Designing a minibinder against bacterial PyrR

The target was the bacterial bifunctional protein PyrR.

Target sequence: MKQSILLDGPKFQITLKRLSQQLIENHGDFSNAVIIGIQPRGTYLAERLVQEIKEMTGVQVPLGILDITFYRDDFRMKGASPLAANSTVIDFIIEGKNVILVDDVLWTGRTIRSAMDAIQAFGRANRIELMVLVDRRFSRQIPIQPDYIGIQVDSIDSQKVIVSWKEVDDNDSIVLITEKK

Starting binder sequence: MSERERRRARKRRTIRLAKEAARRLQREYAEAVRRGVVSFEEGRQAIQQLQRIIAKLNRLEELLQ

Predicted starting complex, target first:
């Protein structure tokens, strides 16, 4: 097993600040915008973005947390366990809003499709934008493209991308892991 | 002050703060390049992108005057 650090420490932090500035460029005072993080790990990026925007502008962007368990296309209808589901927390109206959907790694795109289906249950968004910290570029199984990207990674199926968040891990980092043959 | 004037004032303040944050971030990238944390090319591209953001924010601020 070989590891390559793609981002850590200061570079991880300035990348988050850059992503926040890109959102400010497109949304201004966020008067009609909300940020929704996909559980479980997209929530850490979403929380960081909301905090960074507040520090930079004083604007408090509404933050939602989205569970997609029941919208996954590999979800077993028979025998599905409620204990596998996480909580969705969306305390605002989605109808007519610009939704900034957030996840840590974009790989096949299936998680994002499921999230779009789950959001539909809350109302018809004016638009949905996608932000990811890591775009695993050549692995898509459906036509999904992010609007905001922390880093792009060209990887093969035998490799894994691991994002660490100090909230639940030891540090902030992005590591590419190559498994032995 | 009317509701519309209050909204305009909030937008102007938000834009001003965002510009200052973008300039701080440009300085952080420059320092990161000097310290070898970020490559020269990565730093150049990020600073250039931030300059385009600042230019857009300047135009938006002019429209709110």
């Amino acid at each position: 097993m070989k590891q390559s650090i793609l981002l850590d420490g200061p570079k991880f932090q300035i990348t988050l600040k850059r992503l926040s500035q890109q959102l400010i460029e497109n949304h201004g005072d966020f008067s009609n915008a909300v940020i929704i993080g996909i559980q479980p790990r997209g929530t850490y990026l979403a929380e960081r973005l909301v905090q960074e925007i507040k520090e930079m502008t004083g604007v408090q962007v509404p933050l939602g947390i989205l569970d997609i368990t029941f919208y996954r296309d590999d979800f077993r209808m028979k025998g599905a366990s409620p204990l596998a589901a996480n909580s969705t927390v969306i305390d605002f109206i989605i109808e007519g809003k610009n939704v900034i959907l957030v996840d840590d790694v974009l790989w096949t795109g299936r998680t994002i499709r499921s999230a779009m289906d789950a959001i539909q249950a809350f109302g018809r968004a004016n638009r949905i934008e996608l932000m990811v910290l890591v775009d695993r570029r050549f692995s898509r199984q459906i036509p999904i493209q992010p609007d905001y990207i922390g880093i792009q990674v060209d990887s093969i199926d035998s490799q894994k991308v691991i994002v660490s968040w100090k909230e639940v891990d030891d540090n902030d980092s992005i590591v590419l892991i190559t498994e032995k043959k | 002050m009317s509701e519309r004037e209050r909204r305009r004032a909030r937008k102007r303040r938000t834009i001003r703060l965002a510009k200052e944050a973008a300039r701080r971030l440009q300085r952080e990238y420059a320092e990161a390049v000097r310290r070898g944390v970020v490559s020269f090319e990565e730093g150049r591209q990020a600073i250039q992108q931030l300059q385009r953001i600042i230019a857009k924010l300047n135009r938006l601020e002019e429209l709110l005057q």

All structures here were modeled, so every effect on binding is a prediction rather than a measurement.

Trial 1 changed V to A at position 37 and V to L at 38, both in the binder's loop, and L to P at 50 in its second helix. The set was predicted to be neutral, and the starting design remained the parent sequence. Neither binder could be placed reliably on the target, so the tie said little about these positions.

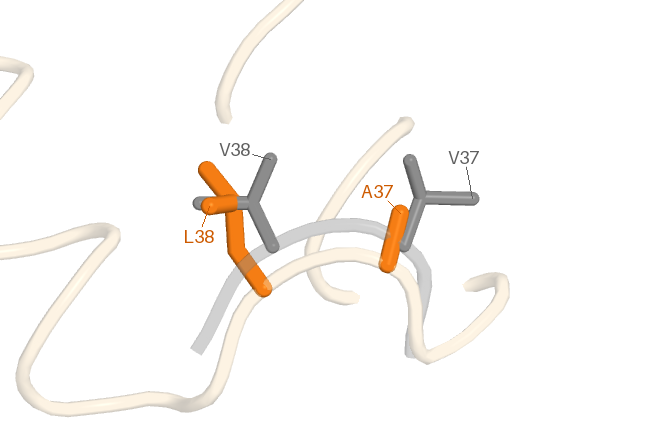
V to A at position 37 and V to L at 38, with no target residue near enough to draw; close-ups show old side chains in gray, new ones in orange and target residues in blue. Here and below, any dashes link polar atoms that lie close in one sampled model; the description keeps to bonds found in a majority of the models.

Trial 2 substituted A to Q at position 18 and L to W at 25, both in the first helix. The variant ranked lower and was dropped. Its placement was as uncertain as the parent's, leaving no dependable contacts to explain the decline.

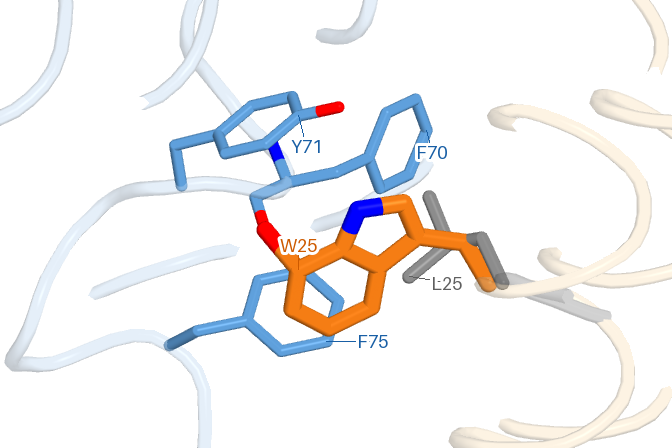
L to W at position 25, with target F70, Y71 and F75.

Trial 3, L to R at position 17 in the first helix, was predicted to be advantageous and was kept. The binder now took a defined position, with R17 resting against target T57. Arginine offers a long stalk for packing and a charged tip at home in water, which may have suited this polar spot better than leucine did.

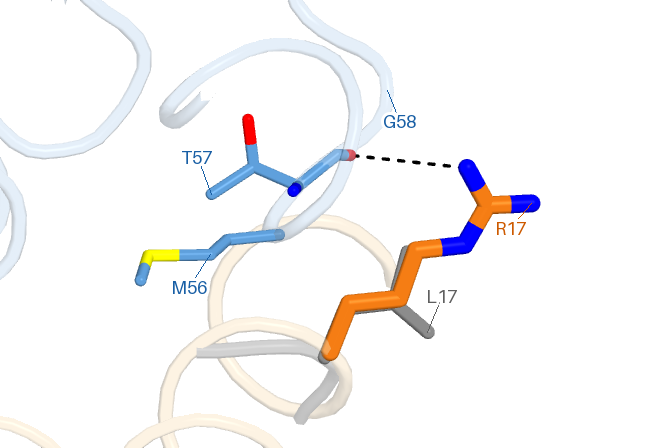
L to R at position 17, with target M56, T57 and G58.

Trial 4 combined K to R at positions 11 and 56 with V to I at 38. Predicted affinity was much lower, and the parent sequence stood. Binder K11, V38 and K56 had lain against target D29, K11 and E25, respectively, but the variant had no reliable placement. Each substitution preserved chemical character while adding bulk, so crowding at one or more sites was a possible cause.

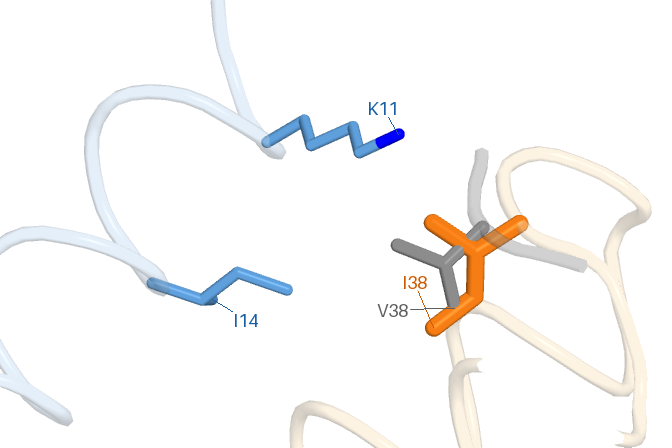
V to I at position 38, with target K11 and I14.

Trial 5 changed Q to E at position 49 and K to T at 56, both in the second helix. The pair was predicted to boost binding greatly and entered the parent sequence. Where Q49 had only grazed target R18 and Q22, E49 settled against Q22 and hydrogen-bonded to it. T56 kept the contact with target E25 and added a hydrogen bond, as a hydroxyl readily does with a carboxylate. Binder Y29 also gained a hydrogen bond to target R18. These bonds plausibly explained the gain, though neither substitution could be credited alone.

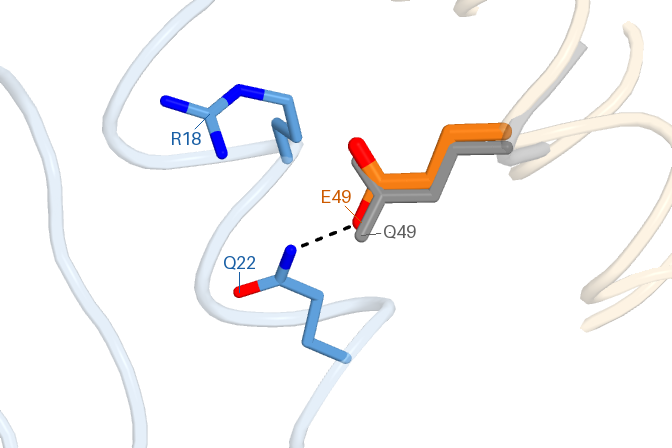
Q to E at position 49, with target R18 and Q22.

Trial 6, L to E at position 57 in the second helix, was predicted to be severely damaging and was discarded. L57 had lightly touched target Q21, I24 and E25, whereas E57 brushed only the first two. Farther away, binder E28 lost its contact with target K17, and binder Y29 its bond to target R18. A negative charge probably sat poorly beside the target's hydrophobic I24 and acidic E25.

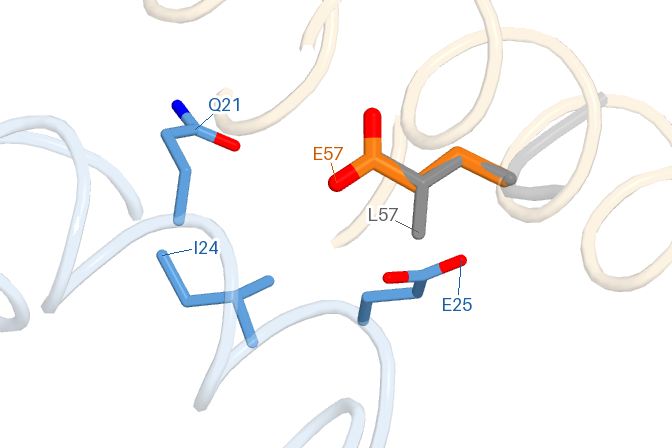
L to E at position 57, with target Q21, I24 and E25.

Trial 7 paired K to Q at position 11 with L to I at 57. It ranked far lower and was not kept. Q11 retained the contact with target D29 and added a hydrogen bond, but I57 made no lasting contact, and the bond from binder Y29 to target R18 disappeared again. Together with trial 6, this suggested that leucine's shape mattered as well as its hydrophobicity, although losing a positive charge beside target D29 may also have hurt.

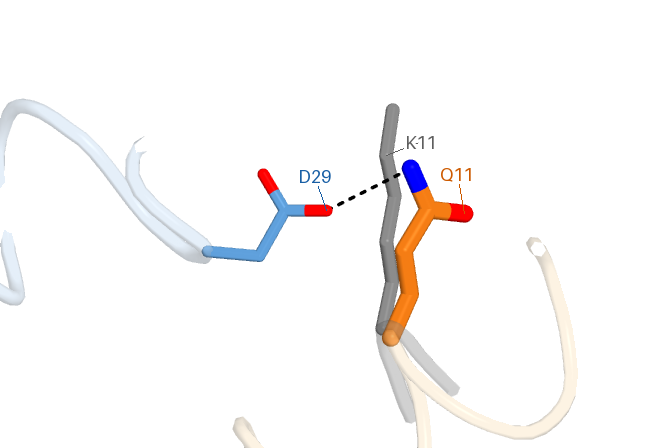
K to Q at position 11, with target D29.

In trial 8, the first helix received T to V at position 14 and I to L at 15. The pair was predicted to stabilize the complex and was carried forward. V14 met the same target residues as threonine had, D29, T57 and V59, with a methyl replacing the hydroxyl. L15 just reached target G28, whereas I15 had lacked a regular partner. Either a better hydrophobic match to target V59 or the added reach could have helped.

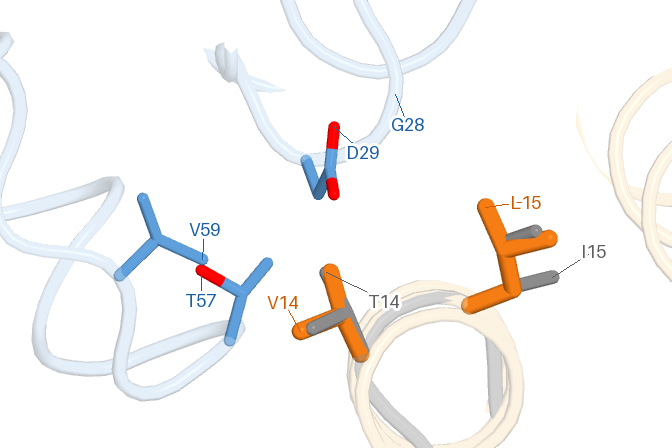
T to V at position 14 and I to L at 15, with target G28, D29, T57 and V59.

Trial 9 introduced K to R at position 11, R to S at 17 and V to E at 38. These were predicted to diminish binding sharply, and none was retained. The binder adopted a different pose, and the three positions lost their respective contacts with target D29, T57 and K11. Shortening the arginine gained in trial 3 was one plausible contributor.

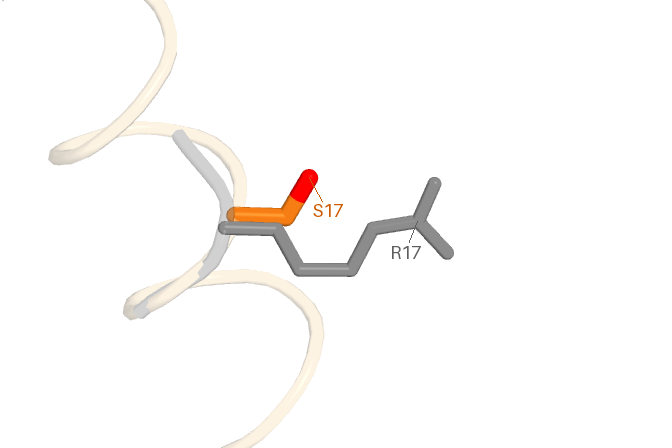
R to S at position 17, with no target residue near enough to draw.

Trial 10 made the substitutions Y to E at position 29, V to Y at 38 and A to D at 46. Predicted affinity was lower, so the parent sequence stayed. In the first helix, Y29 had leaned on target I14 and R18, hydrogen-bonding to R18 and the I14 backbone; E29 kept only the packing against I14. Y38 reached target I14 as well as K11, and D46 in the second helix skimmed I14. Binder R17 and A18 gained interactions, but binder L25, E28 and V37 lost contact with target R18, K17 and K11, respectively. The additions apparently did not repay the losses.

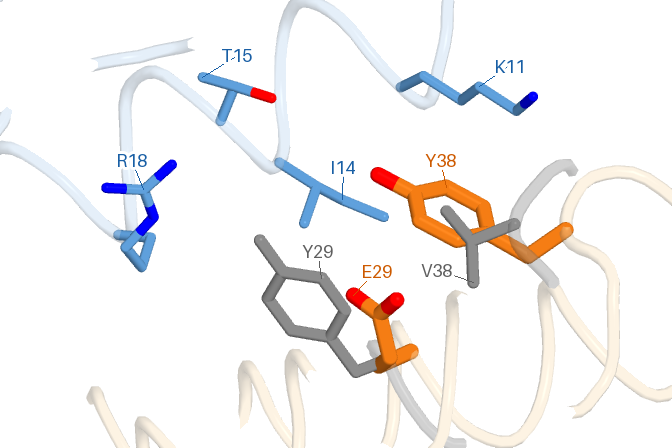
V to Y at position 38 and Y to E at 29, with target K11, I14, T15 and R18.

Trial 11 changed A to G at position 18, F to E at 40 and L to A at 63. The variant ranked higher and became the parent sequence. G18 preserved alanine's backbone hydrogen bond to target Q21, while positions 40 and 63, in the second helix, had no regular target partner before or after. Binder L57 now rested more fully against target I24. Removing a methyl at 18 may have allowed a closer approach, but the removal of two large hydrophobic side chains outside the interface could also have contributed.

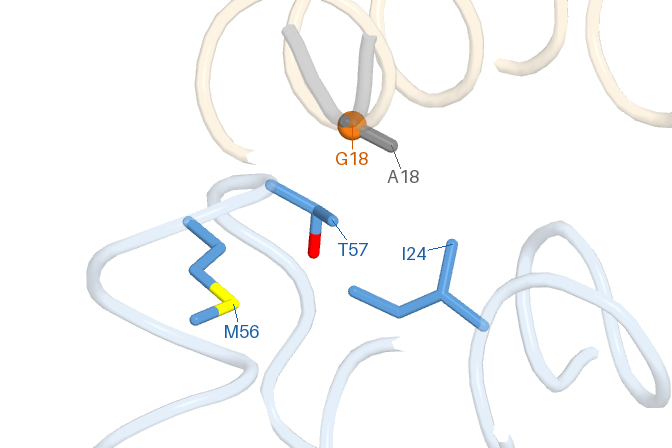
A to G at position 18, with target I24, M56 and T57.

Trial 12, E to P at position 42 with L to K at 57, was predicted to destabilize the complex greatly and was rejected. E42 had formed a salt bridge with target K11, and L57 had covered target I24; the variant had no dependable pose. Proline cannot form that bridge and may have distorted the second helix, while lysine put a charge at a hydrophobic contact.

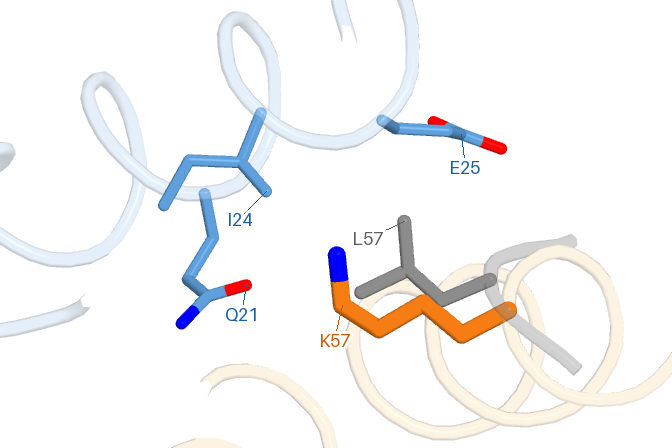
L to K at position 57, with target Q21, I24 and E25.

Trial 13 joined V to Q at position 37 with E to N at 49. It ranked much lower and was set aside. V37 had nestled against target P10 and K11, and E49 had hydrogen-bonded to target Q22. The variant's placement was uncertain, perhaps because glutamine made the loop too polar or asparagine was too short to keep the bond.

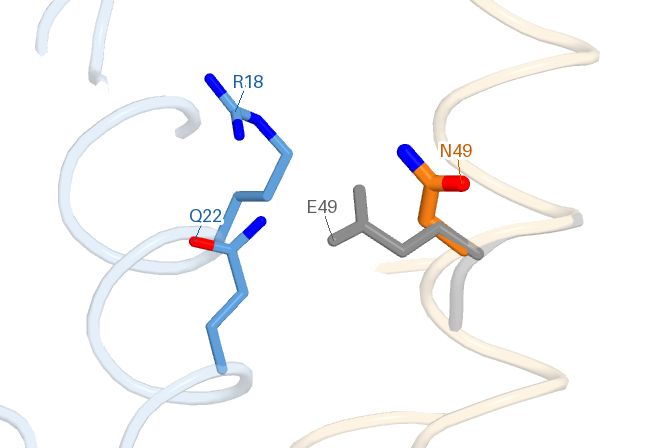
E to N at position 49, with target R18 and Q22.

With R to Q at position 17 and A to L at 21, trial 14 gave far lower predicted affinity, leaving the parent sequence unchanged. R17 and A21, a turn apart in the first helix, had contacted target T57 and M56, and the variant could not be positioned reliably. Glutamine may have lacked arginine's reach, or leucine may have overfilled alanine's space.

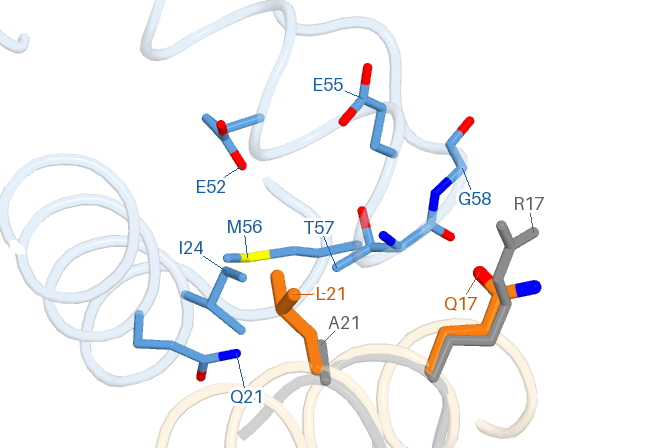
R to Q at position 17 and A to L at 21, with target residues including Q21, M56 and T57.

Trial 15 changed only A to H at position 22 in the first helix. This was predicted to be highly damaging and was not adopted. A22 had just brushed target Q21, whereas H22 lay against target A121 and F122 in a different pose. The ring probably did not fit the original arrangement.

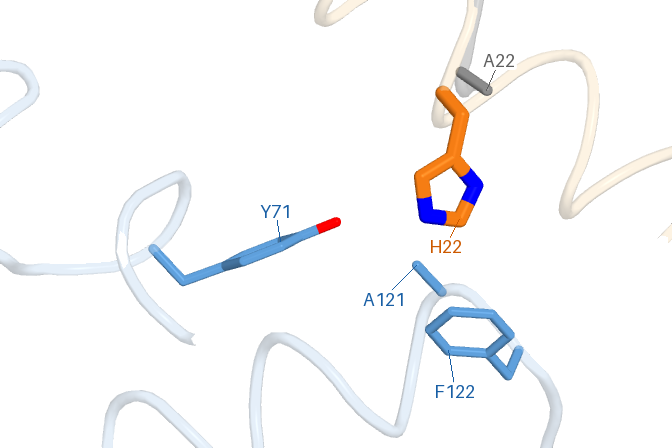
A to H at position 22, with target Y71, A121 and F122.

Trial 16 combined L to Y at position 25 with Y to F at 29. The pair was predicted to diminish binding greatly and was dropped. L25 had fitted against target I14, K17 and R18, and Y29 had hydrogen-bonded to the backbone of I14. No trustworthy pose remained. Extra bulk at 25, the missing hydroxyl at 29, or both could have been responsible.

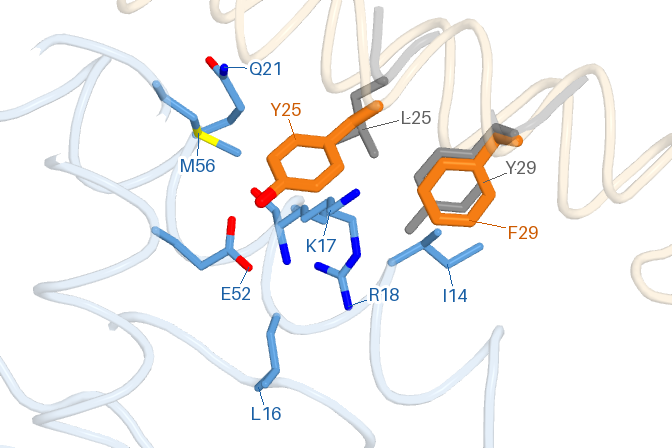
L to Y at position 25 and Y to F at 29, with target residues including I14, K17 and R18.

Trial 17, A to R at position 21 alone, ranked far lower and was discarded. Alanine's methyl had sat against target M56, but with arginine the binder had no well-defined position. Since leucine there had also accompanied a large drop, limited room was a likelier explanation than charge alone.

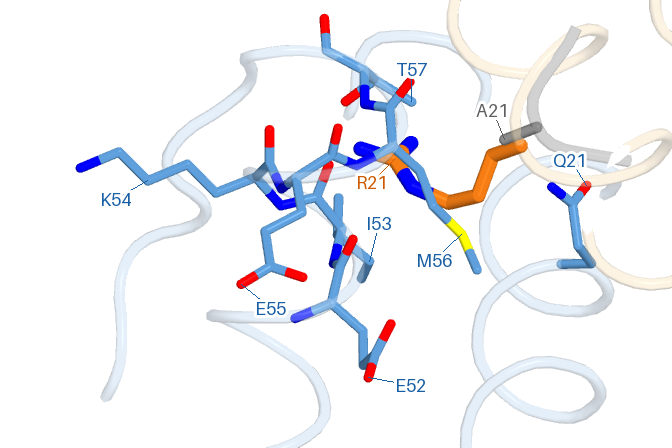
A to R at position 21, with target residues including Q21, E52 and M56.

Trial 18 substituted R to H at position 17 and A to N at 22. Predicted affinity was much lower, and neither was kept. The parent's contacts with target T57 and Q21 gave way to an uncertain placement. This fitted the earlier results of replacing binder R17 or enlarging binder A22, without separating the two effects.

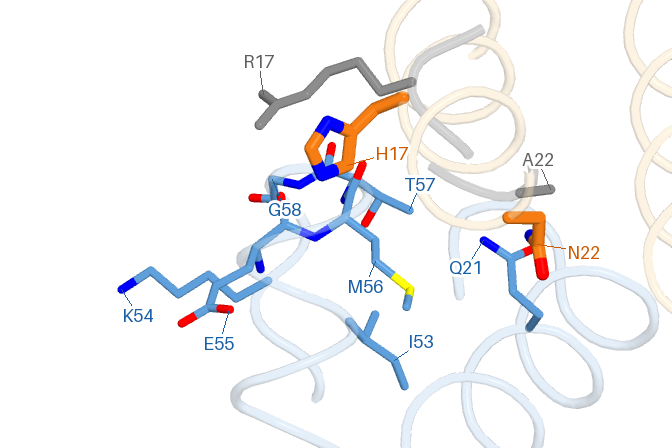
R to H at position 17 and A to N at 22, with target residues including Q21, M56 and T57.

The best design overall was the parent sequence established in trial 11, carrying the substitutions of trials 3, 5, 8 and 11. It ranked far higher than the start and had a confidently predicted interface.

Final binder sequence: MSERERRRARKRRVLRRGKEAARRLQREYAEAVRRGVVSEEEGRQAIQELQRIIATLNRLEEALQ

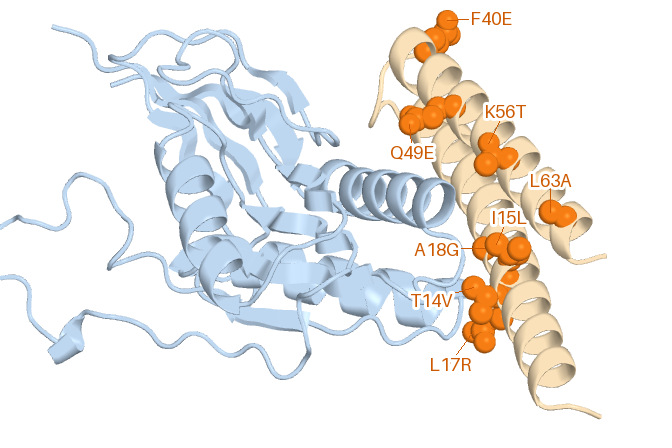
The whole final complex, with the target in pale blue, the binder in pale orange and side chains that differ from the start as orange spheres.

Against this target, the predictions favored a binder that engaged through both helices and the loop. In the first helix, they favored hydrophobic V14 and L15 and long, basic K11 and R17 against the target patch of G28, D29, T57 and V59. Small residues suited positions 18, 21 and 22, facing target Q21 and M56. Beyond them, aliphatic L25 and hydrogen-bonding Y29 covered target I14, and acidic E28 paired with target K17. Compact valines at loop positions 37 and 38 met the target around P10 and K11.

In the second helix, the favored design had salt bridges from E42 to target K11 and from R52 to target E25, and hydrogen bonds from E49 to target Q22 and from T56 to target E25. Hydrophobic L50, I53 and L57 lay along the target helix from Q21 to E25.

The clearest things to avoid, each predicted from a single substitution, were a bulky residue at binder position 21 or 22 and a negative charge at 57. Combined substitutions also argued against giving up R17, Y29 or L57, and against assuming that a chemically similar side chain would be tolerated.